User: The target is antibiotic biosynthesis monooxygenase from Rhodobacterales.

Target sequence: MQLLIRFDTNDRAAFREAYDAAREDRDQAGLTQLQLWEEAETPDRVWALYGVSDEDRARGWLTRTAALAPHVRDHETHFLATATAP

Starting minibinder: SLDELREIIRILRGMGTEDAQYLADSIQDKIDEDPELADAAVGFYRRTFKIAVELERRYRAAQAAANN

Predicted starting complex, target first:
């Protein structure tokens, strides 16, 4: 199970500081950061990919991410399973 | 709008989960601190709210199964 998040930020540096400060909370929610990307041509848009060990704890963490709200204008979240053969 | 945020707060506080209460309090605090910034973040709070609703639904389903 993976989680893909798009963050539309107002201030990417401030977002990153708040995001980095929340690392332990993500770890306790069973999220393993696999990637963190900044879009090359859309400033202030950040993507994150996580391995998910507990879907409900991940949702709990997402619910509590209000601390990122001053720096995030919007977000989009996708819980993803590895595609197996059709 | 701030009206949408206040409705979201009302609904979250009716859910009774700790995560929902945390989100409701966080939104109210932002409105009290900087209402213009809170209004600019409506999209973030709306999508976060939908996650909280799904988490409560899953929690209630799990509780119902455990009680049977």
């Amino acid at each position: 199970m993976q989680l893909l998040i798009r963050f539309d930020t107002n201030d990417r540096a401030a977002f990153r500081e708040a995001y980095d400060a929340a690392r332990e909370d993500r770890d306790q929610a069973g999220l393993t950061q696999l990637q963190l990307w900044e879009e090359a041509e859309t400033p202030d848009r950040v993507w994150a990919l996580y391995g998910v060990s507990d879907e409900d704890r991940a949702r709990g963490w997402l619910t509590r991410t209000a601390a990122l709200a001053p720096h995030v204008r919007d977000h989009e979240t996708h819980f993803l399973a590895t595609a197996t053969a059709p | 709008s701030l009206d949408e945020l206040r409705e979201i707060i009302r609904i979250l506080r009716g859910m009774g989960t700790e995560d929902a209460q945390y989100l409701a309090d966080s939104i109210q605090d932002k409105i009290d601190e900087d209402p213009e910034l809170a209004d600019a973040a409506v999209g973030f709070y709306r999508r976060t709210f939908k996650i909280a609703v799904e988490l409560e639904r899953r929690y209630r389903a799990a509780q119902a199964a455990a009680n049977n």

Model: Every structure and effect on binding described here comes from computation, not experiment.

User: Does the L23E/F44Y/R47N candidate outperform the starting binder?

Model: No, it is predicted to underperform. Originally, binder L23 rests on target T63, F44 nestles among target T65, A66, A69, V72 and H75, and R47 forms a salt bridge with target D74. The candidate cannot be placed reliably, so its new contacts are unknown and no single edit takes the blame.

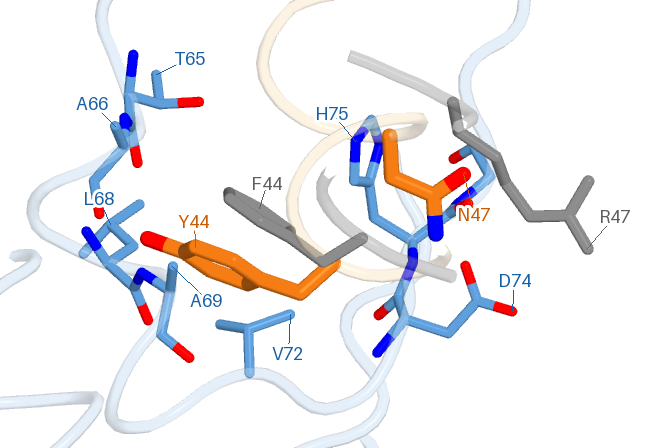
F44Y and R47N overlaid on the earlier pose near target T65, D74 and H75, with old side chains gray, new ones orange and target residues blue. Dashes in these pictures mark polar contacts in a single prediction; the text goes by what most predictions agree on, which may be fewer bonds.

User: Is the binder improved by L23E alone?

Model: It appears not; predicted binding worsens. Leucine's nonpolar contact with target T63 may be hard to replace with a charged group in this setting, though there is no dependable pose to confirm that.

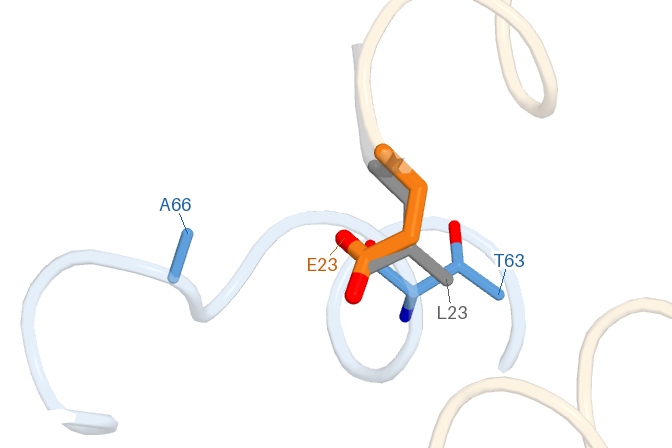
L23E beside target T63 and A66.

User: True or false: D19L/F44Q/Y45I makes it a weaker binder.

Model: True, it is predicted to weaken. The edits remove the charge that pairs binder D19 with target R64, along with two aromatic rings that touch target A69. Any of these losses could matter, and the new arrangement is uncertain.

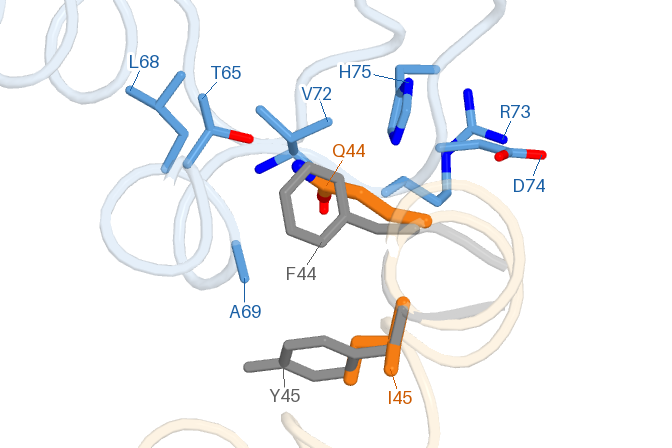
F44Q and Y45I overlaid on the earlier pose near target A69, V72 and H75.

User: Is complex formation favoured or disfavoured by R58V?

Model: Disfavoured, in the prediction. Binder R58 forms salt bridges with target E55 and D56, which probably outweigh repulsion from nearby target R59. Valine cannot supply those bridges, and no trustworthy pose emerges.

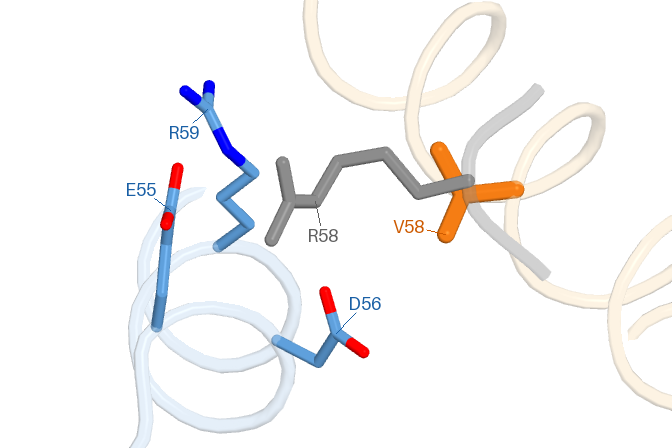
R58V beside target E55, D56 and R59.

User: Any binding penalty from A40E/R47K/I51Y?

Model: Yes, a predicted penalty. Binder A40 only grazes target R73, but R47 engages target D74 and the H75 backbone, and I51 fits against target R59 and L62. Lysine may lose hydrogen bonds or tyrosine may crowd the site, but the candidate's placement is too uncertain to tell.

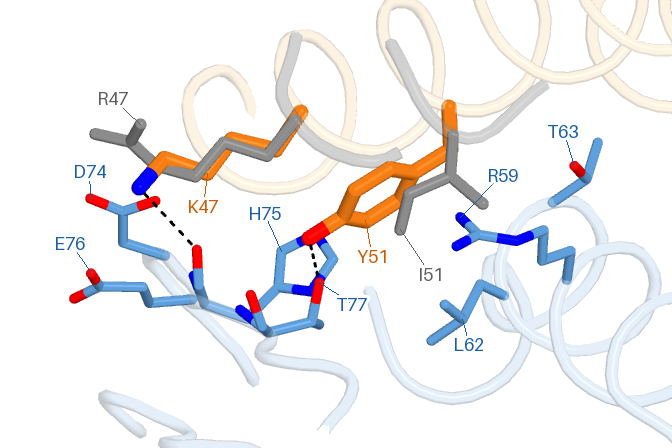
I51Y and R47K near target R59, L62, D74 and H75.

User: Does K30R outperform the starting binder?

Model: No, they are predicted to perform alike. The lysine brushes target P70, and arginine does little more at target A69 and P70, as suits a conservative swap at the rim. Binder I51 gains contact with target T77, but the starting design remains the current lead.

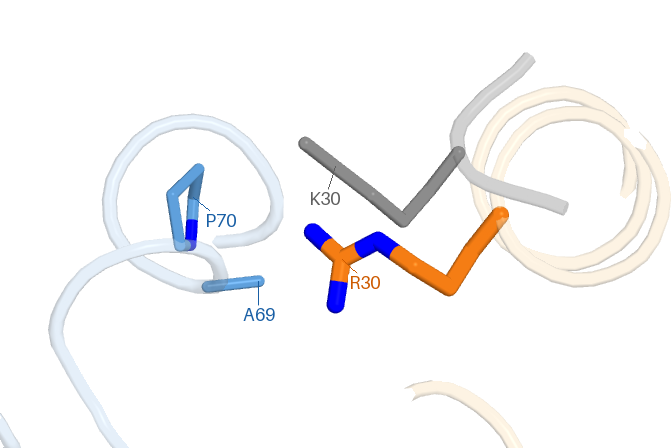
K30R beside target A69 and P70.

User: Is the binder improved by G43W?

Model: It appears not; modelled binding worsens. Binder G43 lies just within reach of target R73 and D74. There may be no room for a bulky ring beside that strand, although no reliable structure shows a clash.

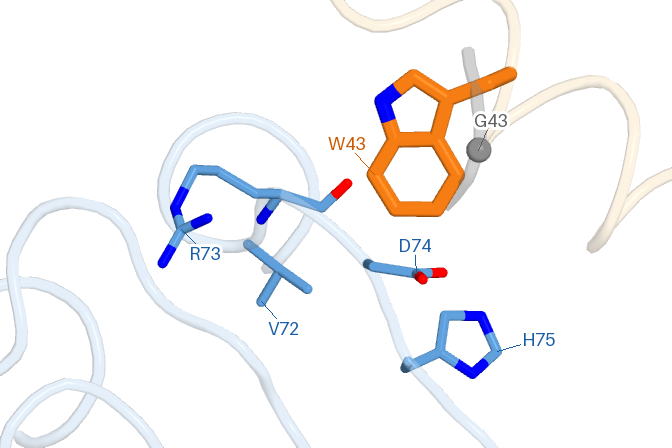
G43W near target V72, R73, D74 and H75.

User: True or false: K30R/A41R/R47N weakens binding.

Model: False, predicted binding strengthens, and this becomes the current lead. Where binder A41 hardly reached the target, R41 hydrogen-bonds to the backbone of target A69, P70 and V72. Arginine suits such a loop because it can donate to several carbonyls at once. Binder N47 trades the salt bridge with target D74 for a hydrogen bond and keeps the bond to the target H75 backbone, while binder R30 stays peripheral. A41R is a plausible source of the gain, but it is not isolated.

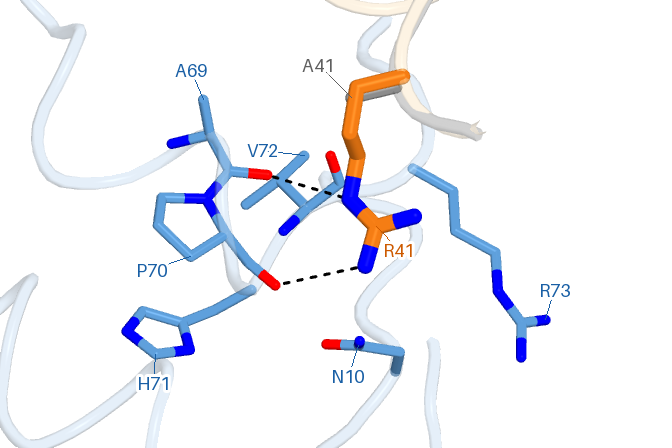
A41R beside target A69, P70, V72 and R73.

User: On this lead, is complex formation favoured or disfavoured by L23E?

Model: Disfavoured, as computed. Glutamate lies against target T63 as leucine did, but gains no hydrogen bond. It may be giving up water around its charge with nothing in return.

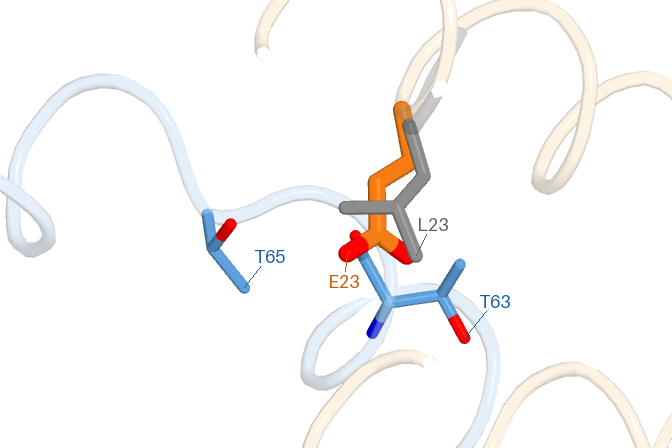
L23E beside target T63 and T65.

User: Any binding penalty from D39E?

Model: None is predicted, and no bonus either. Neither acid at this position in binder helix 3 makes lasting contact with the target, and the current lead keeps D39.

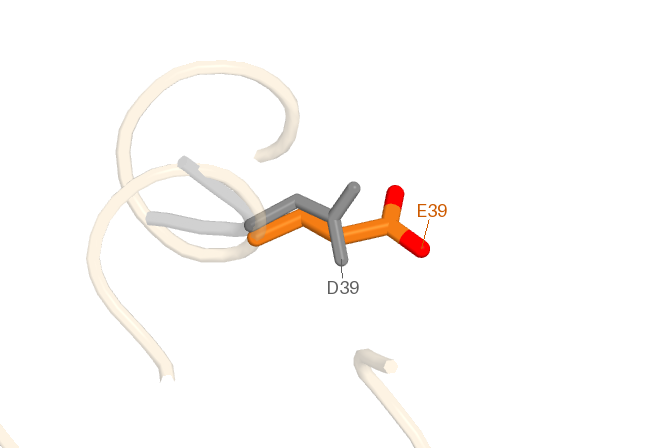
D39E, with no target residue close enough to draw.

User: Does M15F/L23E/F44Y outperform the current lead?

Model: No, it is predicted to underperform by a wide margin. Binder M15 has no stable target contact, L23 touches target T63, and F44 sits among target T65, L68, A69, V72 and H75. Without a credible pose for the candidate, the contacts cannot explain so large a drop.

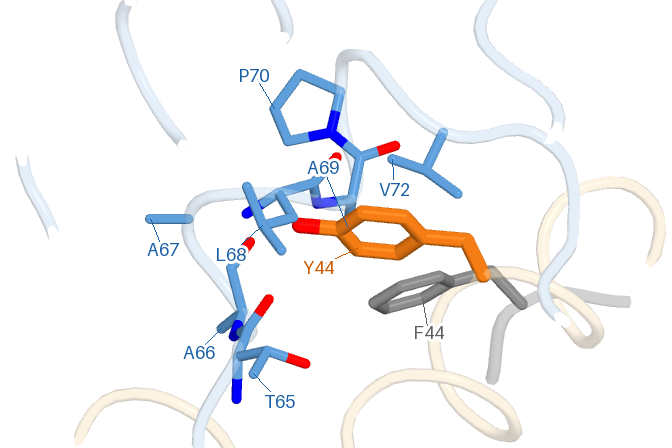
F44Y overlaid on the earlier pose near target T65, L68, A69 and V72.

User: Is the binder improved by I51E?

Model: It appears not; computed binding worsens. Isoleucine packs against target R59, L62 and T77. Glutamate still touches L62, and adds a salt bridge to R59 and a hydrogen bond to T77. Those attractive-looking bonds may not repay the cost of partly burying a charge. Binder R58 also loses its packing against target R59.

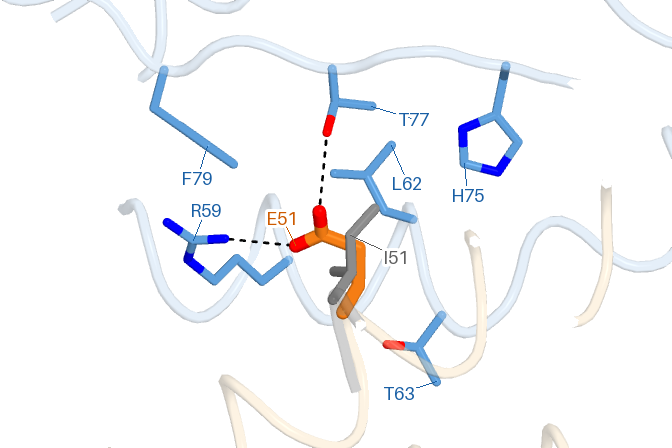
I51E among target R59, L62 and T77.

User: True or false: I11E/E33T/F44Y makes it a weaker binder.

Model: False, it is predicted to bind more strongly, and all three edits enter the current lead. Binder Y44 keeps most of phenylalanine's packing and its backbone hydrogen bond with target R73, while gaining a hydrogen bond to the target T65 backbone. Binder positions 11 and 33 make no steady target contact before or after, yet their contribution cannot be excluded.

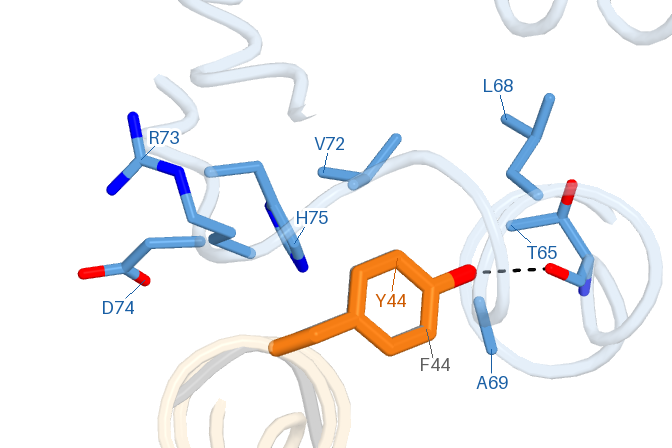
F44Y among target T65, L68, A69, V72, R73 and H75.

User: Is complex formation favoured or disfavoured by M15F?

Model: Favoured, according to the prediction, so F15 is carried forward. Neither side chain in this binder loop holds on to the target, so the contacts offer no explanation. An effect on the binder's own fold is possible.

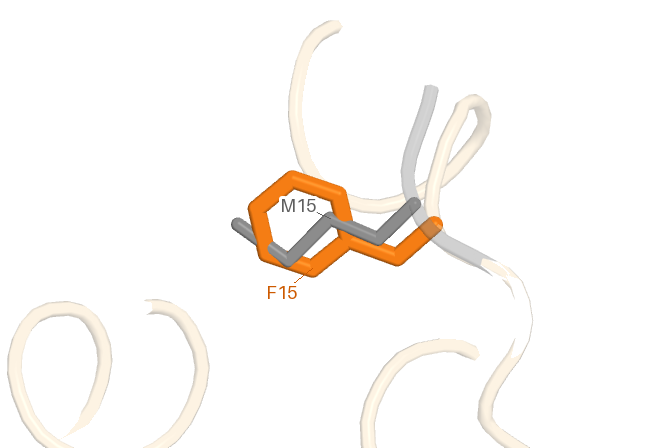
M15F, with no target residue near enough to show.

User: Any binding penalty from Y22D/R41Q/I51W?

Model: Yes, a large predicted penalty. The edits replace binder Y22, which leans on target R64; R41, which grips the target loop backbone; and I51, which fits by target L62. Lost packing, lost hydrogen bonds and crowding are all possible, but the binding mode is unresolved.

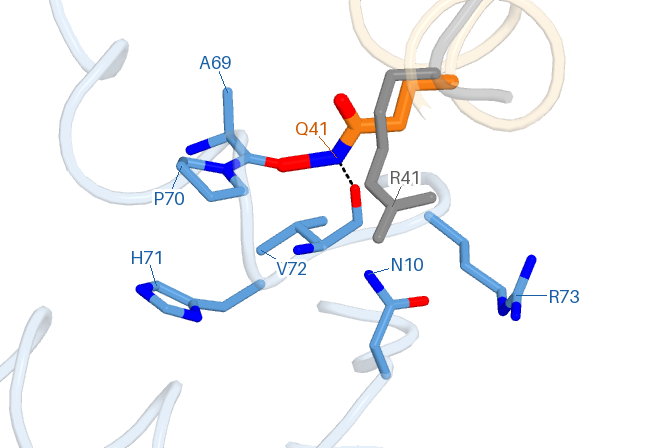
R41Q near target A69, P70, V72 and R73.

User: Does A20T/I51V/A52I outperform the current lead?

Model: No, its predicted binding is far worse. Binder A20 and A52 both skim target T63, so larger, branched residues might crowd it, while valine shortens the side chain that meets target R59, L62 and T77. No dependable pose distinguishes these possibilities.

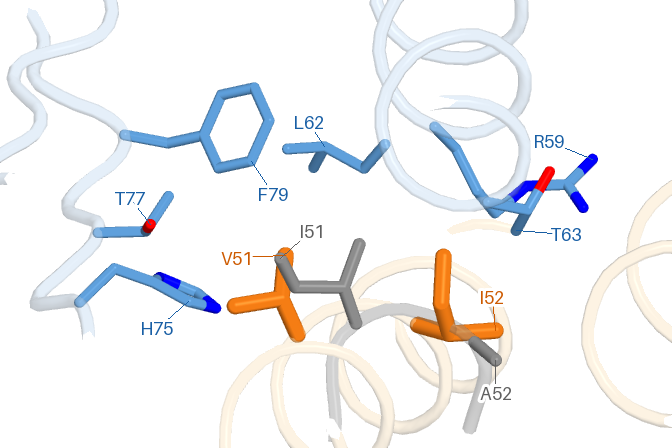
I51V and A52I near target R59, L62, T63 and T77.

User: Is the current lead improved by L23E?

Model: It appears so in the prediction, and E23 is kept. Leucine touched only target T63; glutamate retains that contact and hydrogen-bonds to both the side chain and backbone of target T65. Binder Y44 switches from hydrogen bonding with T65 to packing against it, and binder R30 now bonds to the target A66 backbone and rests on target P70. Finding polar partners may be why glutamate helps here after hurting in earlier backgrounds.

This design differs from the much poorer M15F/L23E/F44Y candidate only by I11E/E33T. That pair therefore matters, though direct contacts do not reveal how.

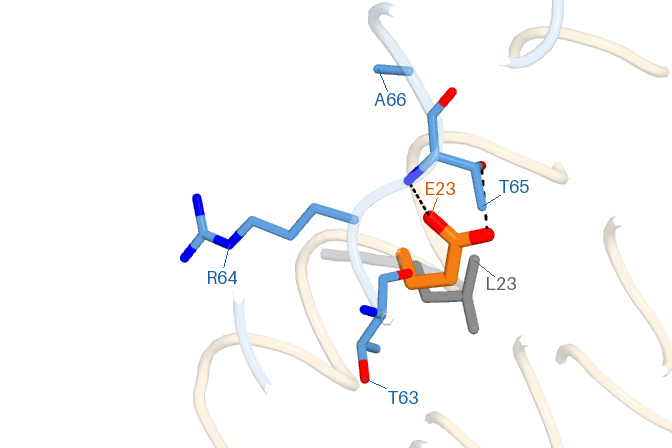
L23E beside target T63, R64, T65 and A66.

User: True or false: E23L/R41K/N47R weakens binding.

Model: True, modelled binding weakens. Binder L23 loses the hydrogen bonds to target T65, K41 reaches the backbone of target A69 and V72 but not P70, and R30 lets go of target A66 and P70. Binder R47 restores the salt bridge with target D74, which apparently does not compensate.

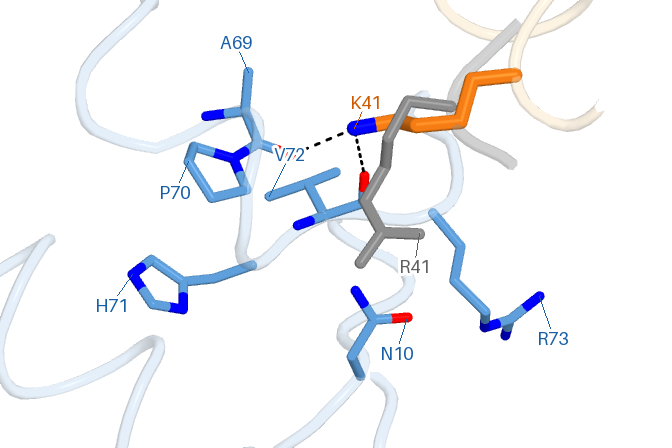
R41K near target A69, P70 and V72.

User: Is complex formation favoured or disfavoured by I51L?

Model: Strongly disfavoured, as predicted. Leucine matches isoleucine in size and nonpolar character but branches differently, suggesting that the fit against target R59, L62 and T77 depends on shape. That remains an inference, as the candidate has no reliable placement.

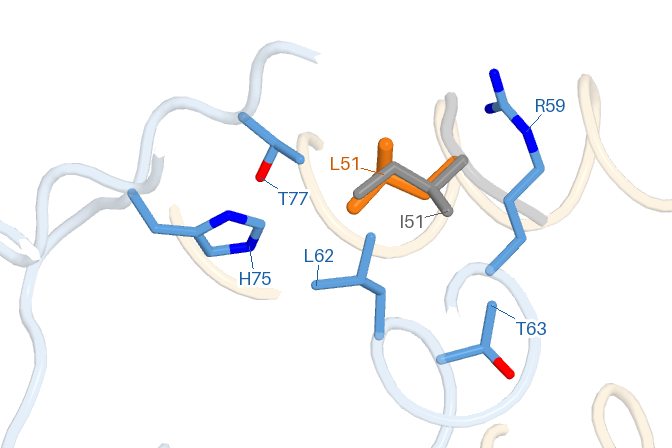
I51L among target R59, L62 and T77.

User: Which design is best overall?

Model: The one carrying I11E/M15F/L23E/K30R/E33T/A41R/F44Y/R47N. It is predicted to bind far better than the start, with a confidently modelled interface.

Its sequence: SLDELREIIRELRGFGTEDAQYEADSIQDRIDTDPELADARVGYYRNTFKIAVELERRYRAAQAAANN

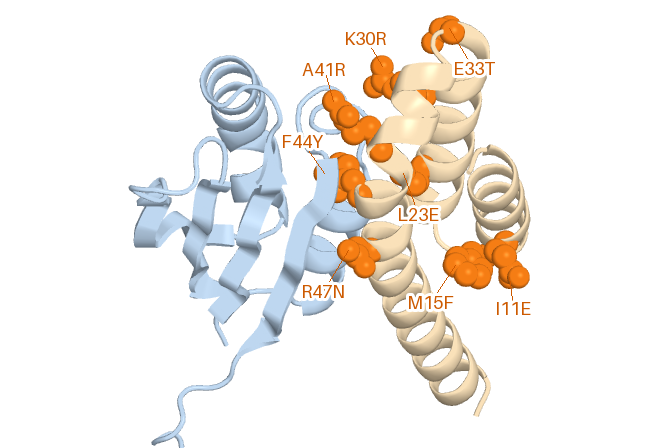
The whole final complex, with the target pale blue, the binder pale orange and side chains that differ from the start as orange spheres.

User: What does this target want from a binder?

Model: The predictions favour hydrogen bonds and close packing along the target loop from T65 to V72. On the binder, that means arginine at 41 to reach the loop backbone and an aromatic ring at 44, tyrosine in the best design. Asparagine at 47 serves the adjoining target D74 and H75. The edits at these three positions all arrived in groups, so their separate value is uncertain. Glutamate at binder 23 is favoured only in the background where it bonds to target T65, with binder R30 reaching target A66; otherwise leucine does better.

Further along, the predictions favour keeping isoleucine at binder 51, where every candidate with a replacement fares worse, and arginine at 58 opposite target E55 and D56. The best design also retains binder D19 and Y22 against target R64, and binder T48 bonded to target H75.

They argue against tryptophan at binder 43 and, less certainly, against enlarging the alanines at 20 and 52. A new salt bridge does not guarantee a predicted gain, and edits without target contacts, such as M15F and the I11E/E33T pair, can still change the outcome.